# Designing a minibinder against a YgjP-like metallopeptidase domain

The target is a YgjP-like metallopeptidase domain-containing protein from a Bacillota bacterium.

Target sequence: MDVFQIPLILVPEDRKTIQIKLVAGAGEGDCRIKFPAIWLKRKKYLVLMIDKVYWHLLAQYHTAELQSHTAELNRLYFKFNYNDVRYHRQFRRWGSCSSLRNINLSHRLIGSPRQLQDYVILHELAHLQHLNHGKEFWDLVATTGFIPKTIRKEIEIYGRDWQNSYYQWYHQILKSV

Starting binder: DDESEEDEEEMDELLLEALEELMPDSSKVKVKRKGKGKKEVELELSAEEIMERARERMRRRRR

Backbone model:
């Protein structure tokens, strides 16, 4: 499912809470956002809020798939120990690996081509052994068969297309409130 | 009753910051199966708590 094509149903109500519910699968789905009607007087905030809660929930919706995917790649290539892996709303990096062995992937990779996900996952798994991008790190990455220069160009093109789609998606929400 | 557009923009920024503080850790949110191949995730937040945190931040900036 295209993450920018999930219908957003905005429901202003006489309420004191904001409720967001994402239901998807079987070729259909929507995201319903119930919010205090008074927030229609704060359109900039409302759109920023929708942006934040939507991508947070979408990350949660796909967390189990990412965890299973990472475990499969790790079994096939490195068999390193890690604590957790999840999607996070972030725009500055495609992935990260903390000293506590927590792996994070950018929400922008949700729905991306499989080879982009595979590369970012394997790159972050390699950081469990080598923190720096020295020779030993790149030797480890080379065992995966990826050519970093080639796949990084693919990721750059994907990121540009993602950003354009994101701006269109954001603008459509802004027009609808 | 004498608020400027700059005060409204500042309050909007503070409301967003409060929302981010109240957003649960992603590890604590569960996906529920709904049958027929569908899955559901849900989040509910107190608008009053969001507003109160934003007001507190505004008061701190004005000290």

All structures and outcomes here come from prediction, not measurement, and real binding may differ.

## The strand edge and nearby loops

The binder is first modified through E8D, G37L and K39L, and its predicted affinity falls sharply. Binder D8 gains a salt bridge to target R42, and L37 leans on target A26. Like the lysine before it, L39 pairs its backbone with target A24 and touches target Y61. Binder salt bridges to target K21 and R86 disappear. The loop may need glycine's flexibility at 37, but the mutations are not tested separately.

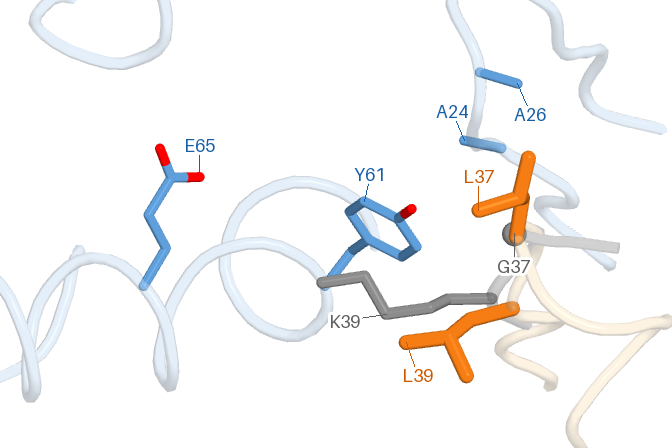
K39L and G37L near target A24, A26 and Y61, with old side chains gray, new ones orange and target residues blue. Only one of the repeated predictions is pictured each time, with dashes for its possible hydrogen bonds; the discussion ignores those that don't recur across predictions.

S26R with L45M on this target: probable impairment. Binder S26 has a backbone hydrogen bond to target Q60. Arginine trades it for a salt bridge to target D84, but sits close to the like charge of target R86. Binder M45 keeps the backbone bond to target I18 while losing leucine's packing against it. Either change could offset the new bridge.

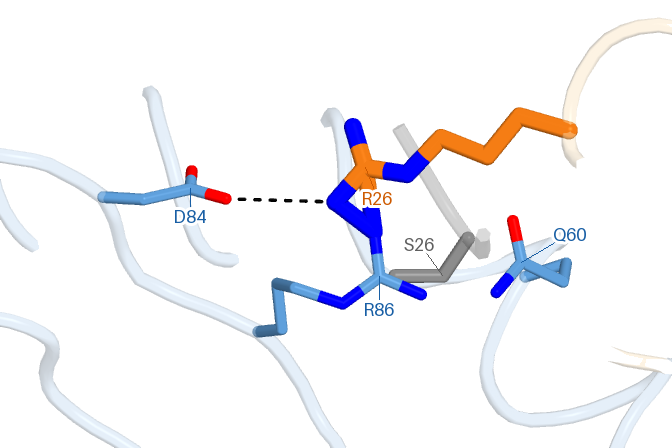
S26R with target Q60, D84 and R86, the old binder overlaid on the new pose.

The modelled interaction suffers with E20S, E40N and E44Q. The binder's glutamates at 20, 40 and 44 form salt bridges with target K52, K21 and R15, respectively. The neutral replacements lose these, though S20 hydrogen-bonds to target K52 and Q44 to target Q19. Taken together, the acids seem to suit this basic surface better.

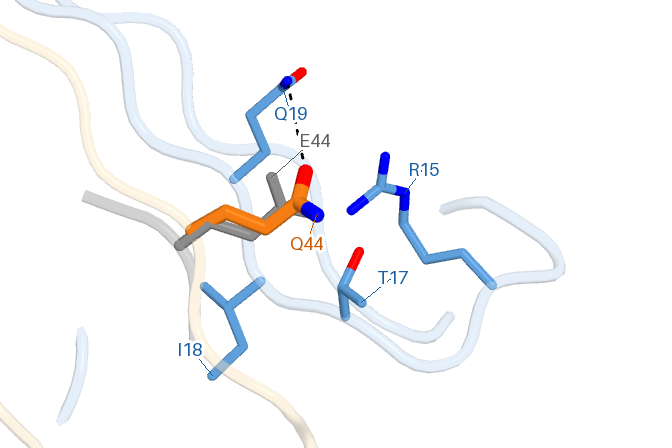
E44Q beside target R15, T17 and Q19.

## The first helix and the paired strand

According to the prediction, the L15I, L19K variant binds far worse than the incumbent, the best design so far. Binder L19 rests on target M49; lysine leaves that contact and approaches the like-charged target R89. The helix shifts, with I15 touching target K44 and L48 as well as Y45. A charge on this greasy helix face is a plausible cause.

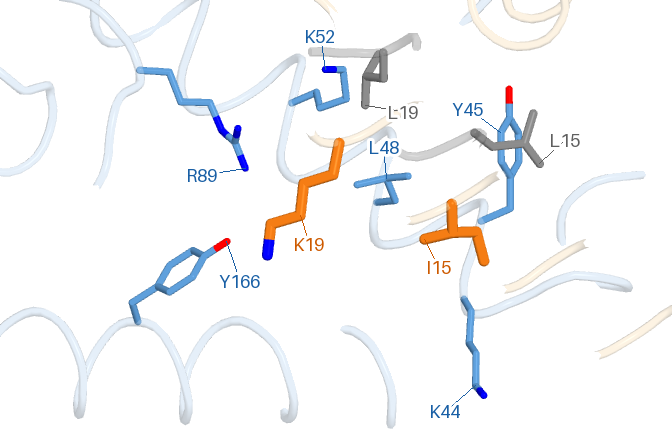
L19K and L15I near target Y45, L48, K52 and R89, the old binder overlaid on the new pose.

With E8N and K39A, expected affinity holds steady, and the incumbent stays. Binder position 8 only grazes target R42 either way. Binder A39 retains the backbone bond to target A24 and the contact with target Y61, so lysine's length and charge appear dispensable. The bridge from binder D25 to target R86 also goes at no evident cost.

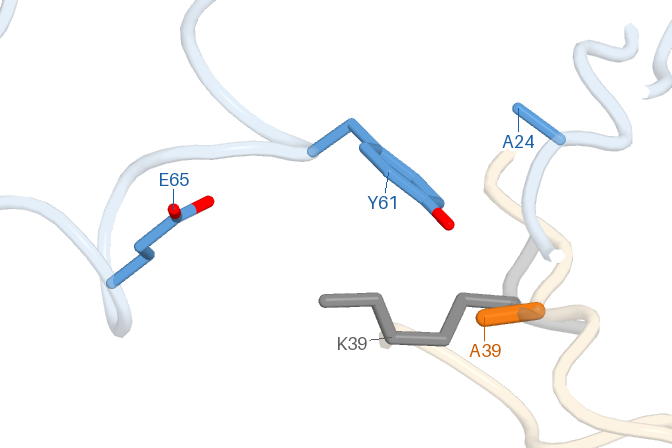
K39A beside target A24 and Y61.

L15I with E44F: probable impairment. Binder I15 lies against target Y45 much as leucine does. Binder F44 still touches target Q19, but gives up glutamate's salt bridge to target R15 and hydrogen bond to target T17. An aromatic ring may be a poor match for these polar neighbours.

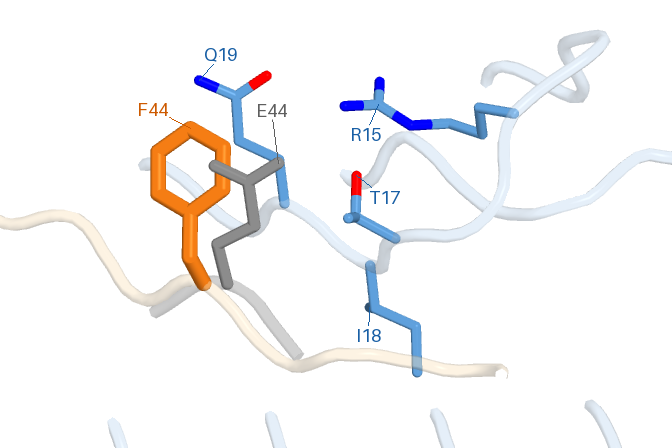
E44F among target R15, T17 and Q19.

The predicted interaction suffers badly with M11F, D12I and L45N. In the incumbent, binder M11 and D12 meet target R42 through packing and charge, while L45 covers target I18. The variant cannot be placed reliably on the target, so its contacts offer no explanation.

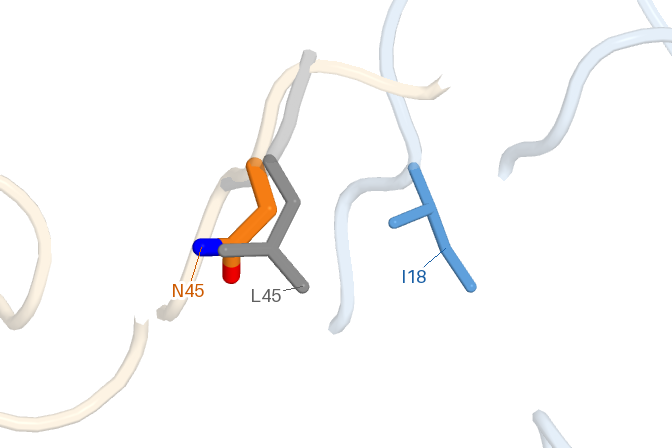
L45N with target I18.

The M11Q, L15W, L45Y variant is predicted to bind worse than the incumbent. Binder Q11 loses methionine's contact with target R42, while W15 stays on target Y45. Binder Y45 keeps target I18, reaches target V53 and hydrogen-bonds to target H56. Meanwhile, binder P24 and S26 lose their backbone bonds to target H56 and Q60, so the larger ring may displace that loop.

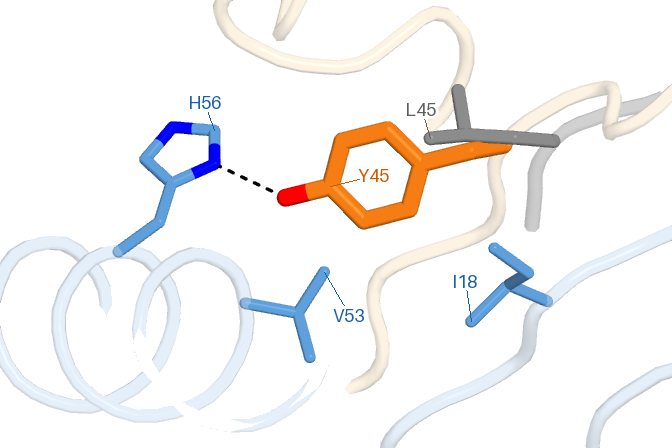
L45Y with target I18, V53 and H56.

## Against the target's helices

The mutations M23Y and K39E lower the computed affinity. Binder M23 nestles among target K52, V53 and H56, whereas tyrosine only brushes K52. Binder E39 preserves the contacts with target A24 and Y61. The lost methionine packing is the likelier explanation, although the charge reversal may contribute.

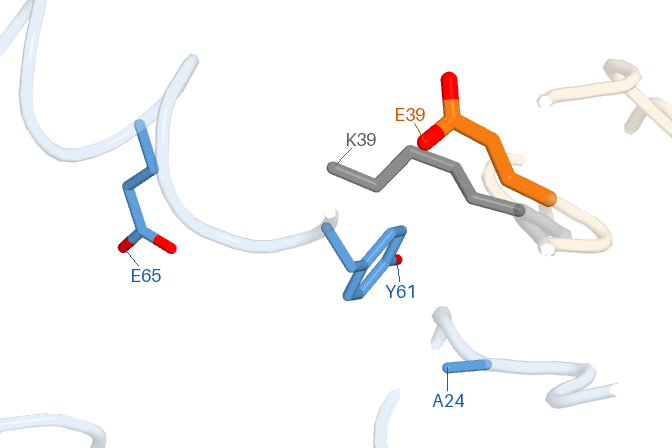
K39E beside target A24 and Y61.

L19Q with G37F: probably a large impairment. The model finds no trustworthy arrangement for this complex. Glutamine puts a polar group where binder L19 meets target M49, and phenylalanine replaces a flexible loop glycine near target A26. Both positions have already changed in much weaker predicted binders, but neither has changed alone.

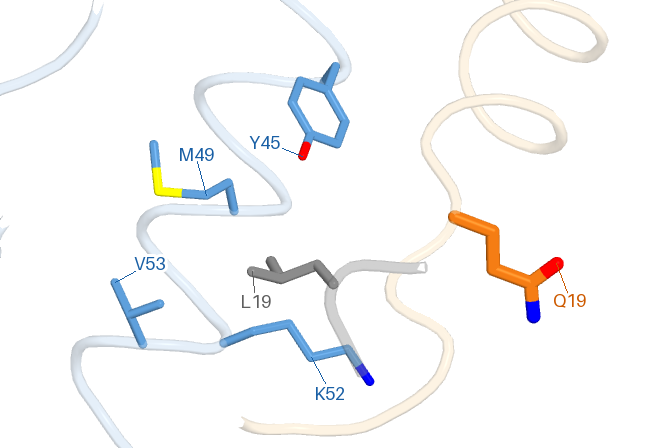
L19Q near target Y45, M49, K52 and V53, the variant overlaid on the earlier pose.

The modelled interaction suffers with M11D and E20V. Binder D11 finds no stable partner, where methionine lies on target R42. Binder V20 cannot form glutamate's salt bridge and hardly reaches target K52, and neighbouring binder L19 slips off target M49. As with serine, the result suggests that position 20 benefits from an acid.

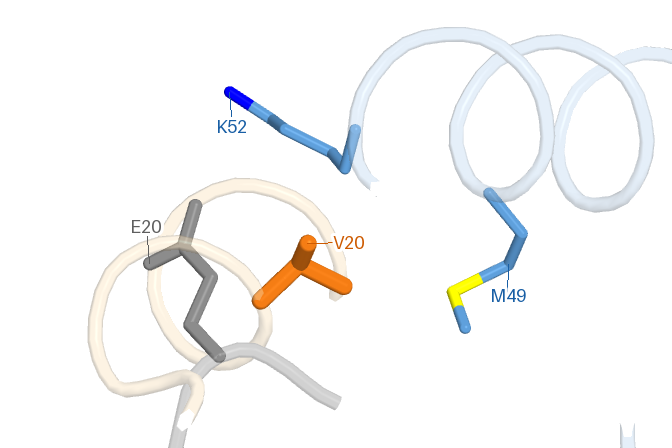
E20V near target M49 and K52.

According to the prediction, the L15M, L43S, E44Q variant binds about as well as the incumbent, which stays. Binder S43 keeps its backbone bond to target I20 but loses leucine's packing on target I20 and L57. Binder Q44 gives up the bridge to target R15, so that bridge is not essential. Binder M15 adds target W39 to its contact with target Y45, perhaps compensating.

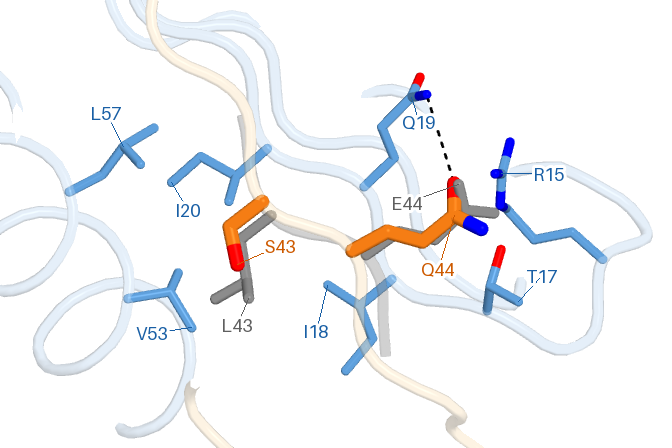
L43S and E44Q near target R15, T17, I20 and L57.

With D12G, L15V and L16M, predicted affinity holds steady and nothing is carried forward. Binder G12 loses aspartate's bridge to target R42. However, V15 still meets target Y45, and M16 takes over leucine's contacts with target L48 and K52. This face seems to accept some hydrophobic exchanges.

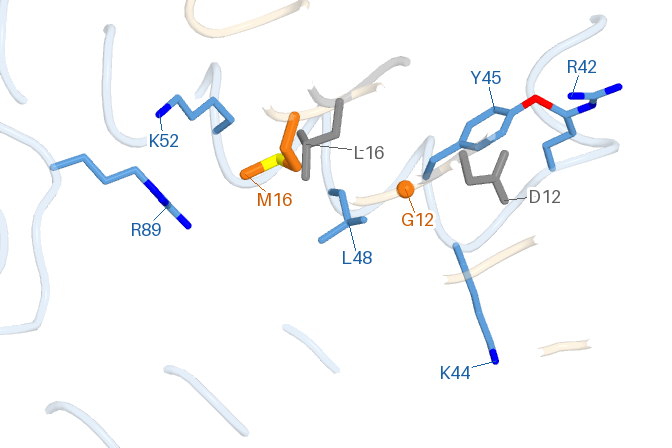
L16M and D12G near target R42, Y45, L48 and K52.

E8K, E20D and L43M together: probable improvement, giving a new incumbent that carries all three. Binder K8 remains at the fringe of target R42, and the shorter acid D20 preserves the bridge to target K52. Binder M43 keeps leucine's contacts with target I20 and L57 and extends to target V53 and H56. A flexible chain filling this space between the target's strand and helix could explain the gain, though it is not isolated.

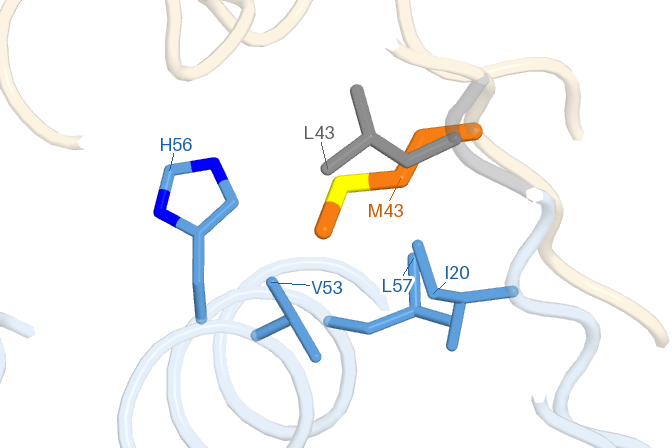
L43M among target I20, V53, H56 and L57.

## The ends of the strand and the connecting loop

The computed interaction suffers with K38E and E48R. Binder K38 bridges to target E28, and binder E48 to target K16. Reversing the charges removes both bridges and leaves only glancing contacts, consistent with each position needing to complement its neighbour.

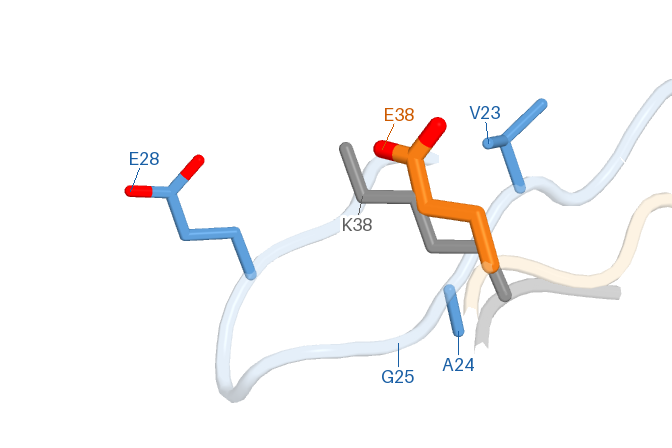
K38E near target V23, A24, G25 and E28.

The K38Y, V41Y variant is expected to bind worse than the incumbent. Binder Y38 replaces the salt bridge to target E28 with a hydrogen bond. Binder Y41 keeps its backbone bond to target L22 and touches target L57 and Y61, but loses valine's packing on L22. The compact valine may fit this recess better.

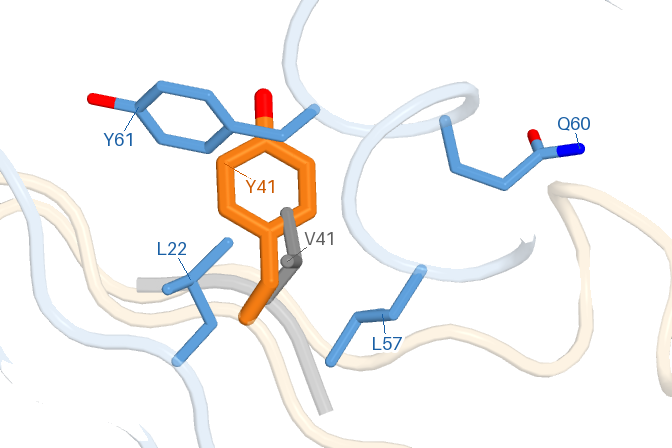
V41Y with target L22, L57 and Y61.

Through K34L and E48D, predicted affinity rises, and both mutations join the incumbent. Binder K34 has no lasting target contact, whereas leucine settles on target V23, a natural hydrophobic partner. Binder D48 stays against target K16, exchanging glutamate's salt bridge for a backbone-to-backbone hydrogen bond. Either or both could account for the gain.

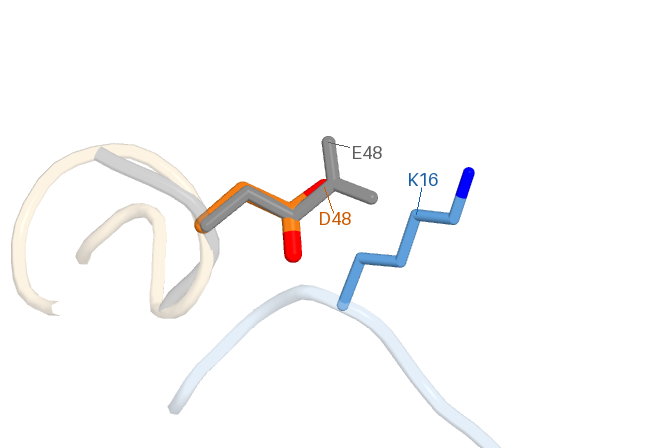
E48D beside target K16.

M23L with V29L: probable impairment. Binder L23 holds on to target H56 but loses methionine's contacts with target K52 and V53. Binder L29 adds target L57 to its contact with target Q60, apparently without making up the difference. As with tyrosine, a replacement at 23 seems unable to match methionine's fit.

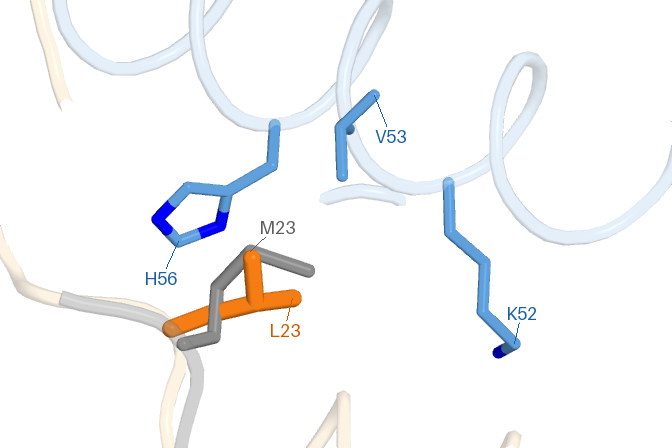
M23L near target K52, V53 and H56.

## The whole interface

The best design carries E8K, E20D, K34L, L43M and E48D. Its modelled interface is confident, and it is predicted to bind far better than the starting binder.

Final binder: DDESEEDKEEMDELLLEALDELMPDSSKVKVKRLGKGKKEVEMELSADEIMERARERMRRRRR

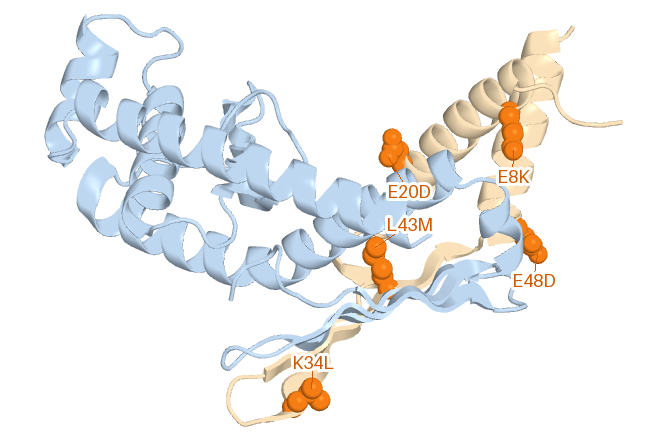
The final complex, with the target pale blue, the binder pale orange and side chains that differ from the start as orange spheres.

The predictions favor a binder strand whose positions 39, 41, 43 and 45 pair backbones with target A24, L22, I20 and I18. Its preferred side chains are a compact valine at 41, a flexible methionine at 43 and leucine at 45, with leucine at 34 covering target V23. Against the target's helices, they favor aliphatic binder residues at 15 and 16, leucine at 19 and methionine at 23.

Around this core, the favored binder has aspartate at 20 for target K52, aspartate at 48 beside target K16, and lysine at 38 for target E28. Acids at binder 12 and 44 suit target R42 and R15 but appear less critical, and positions 8 and 39 allow some variation.

The predictions argue against polar residues at binder 19, replacing glycine 37 with bulky side chains, aromatic rings at 23, 41, 44 or 45, and reversed charges at 38 and 48. Because every design combines mutations, each of these preferences remains an inference.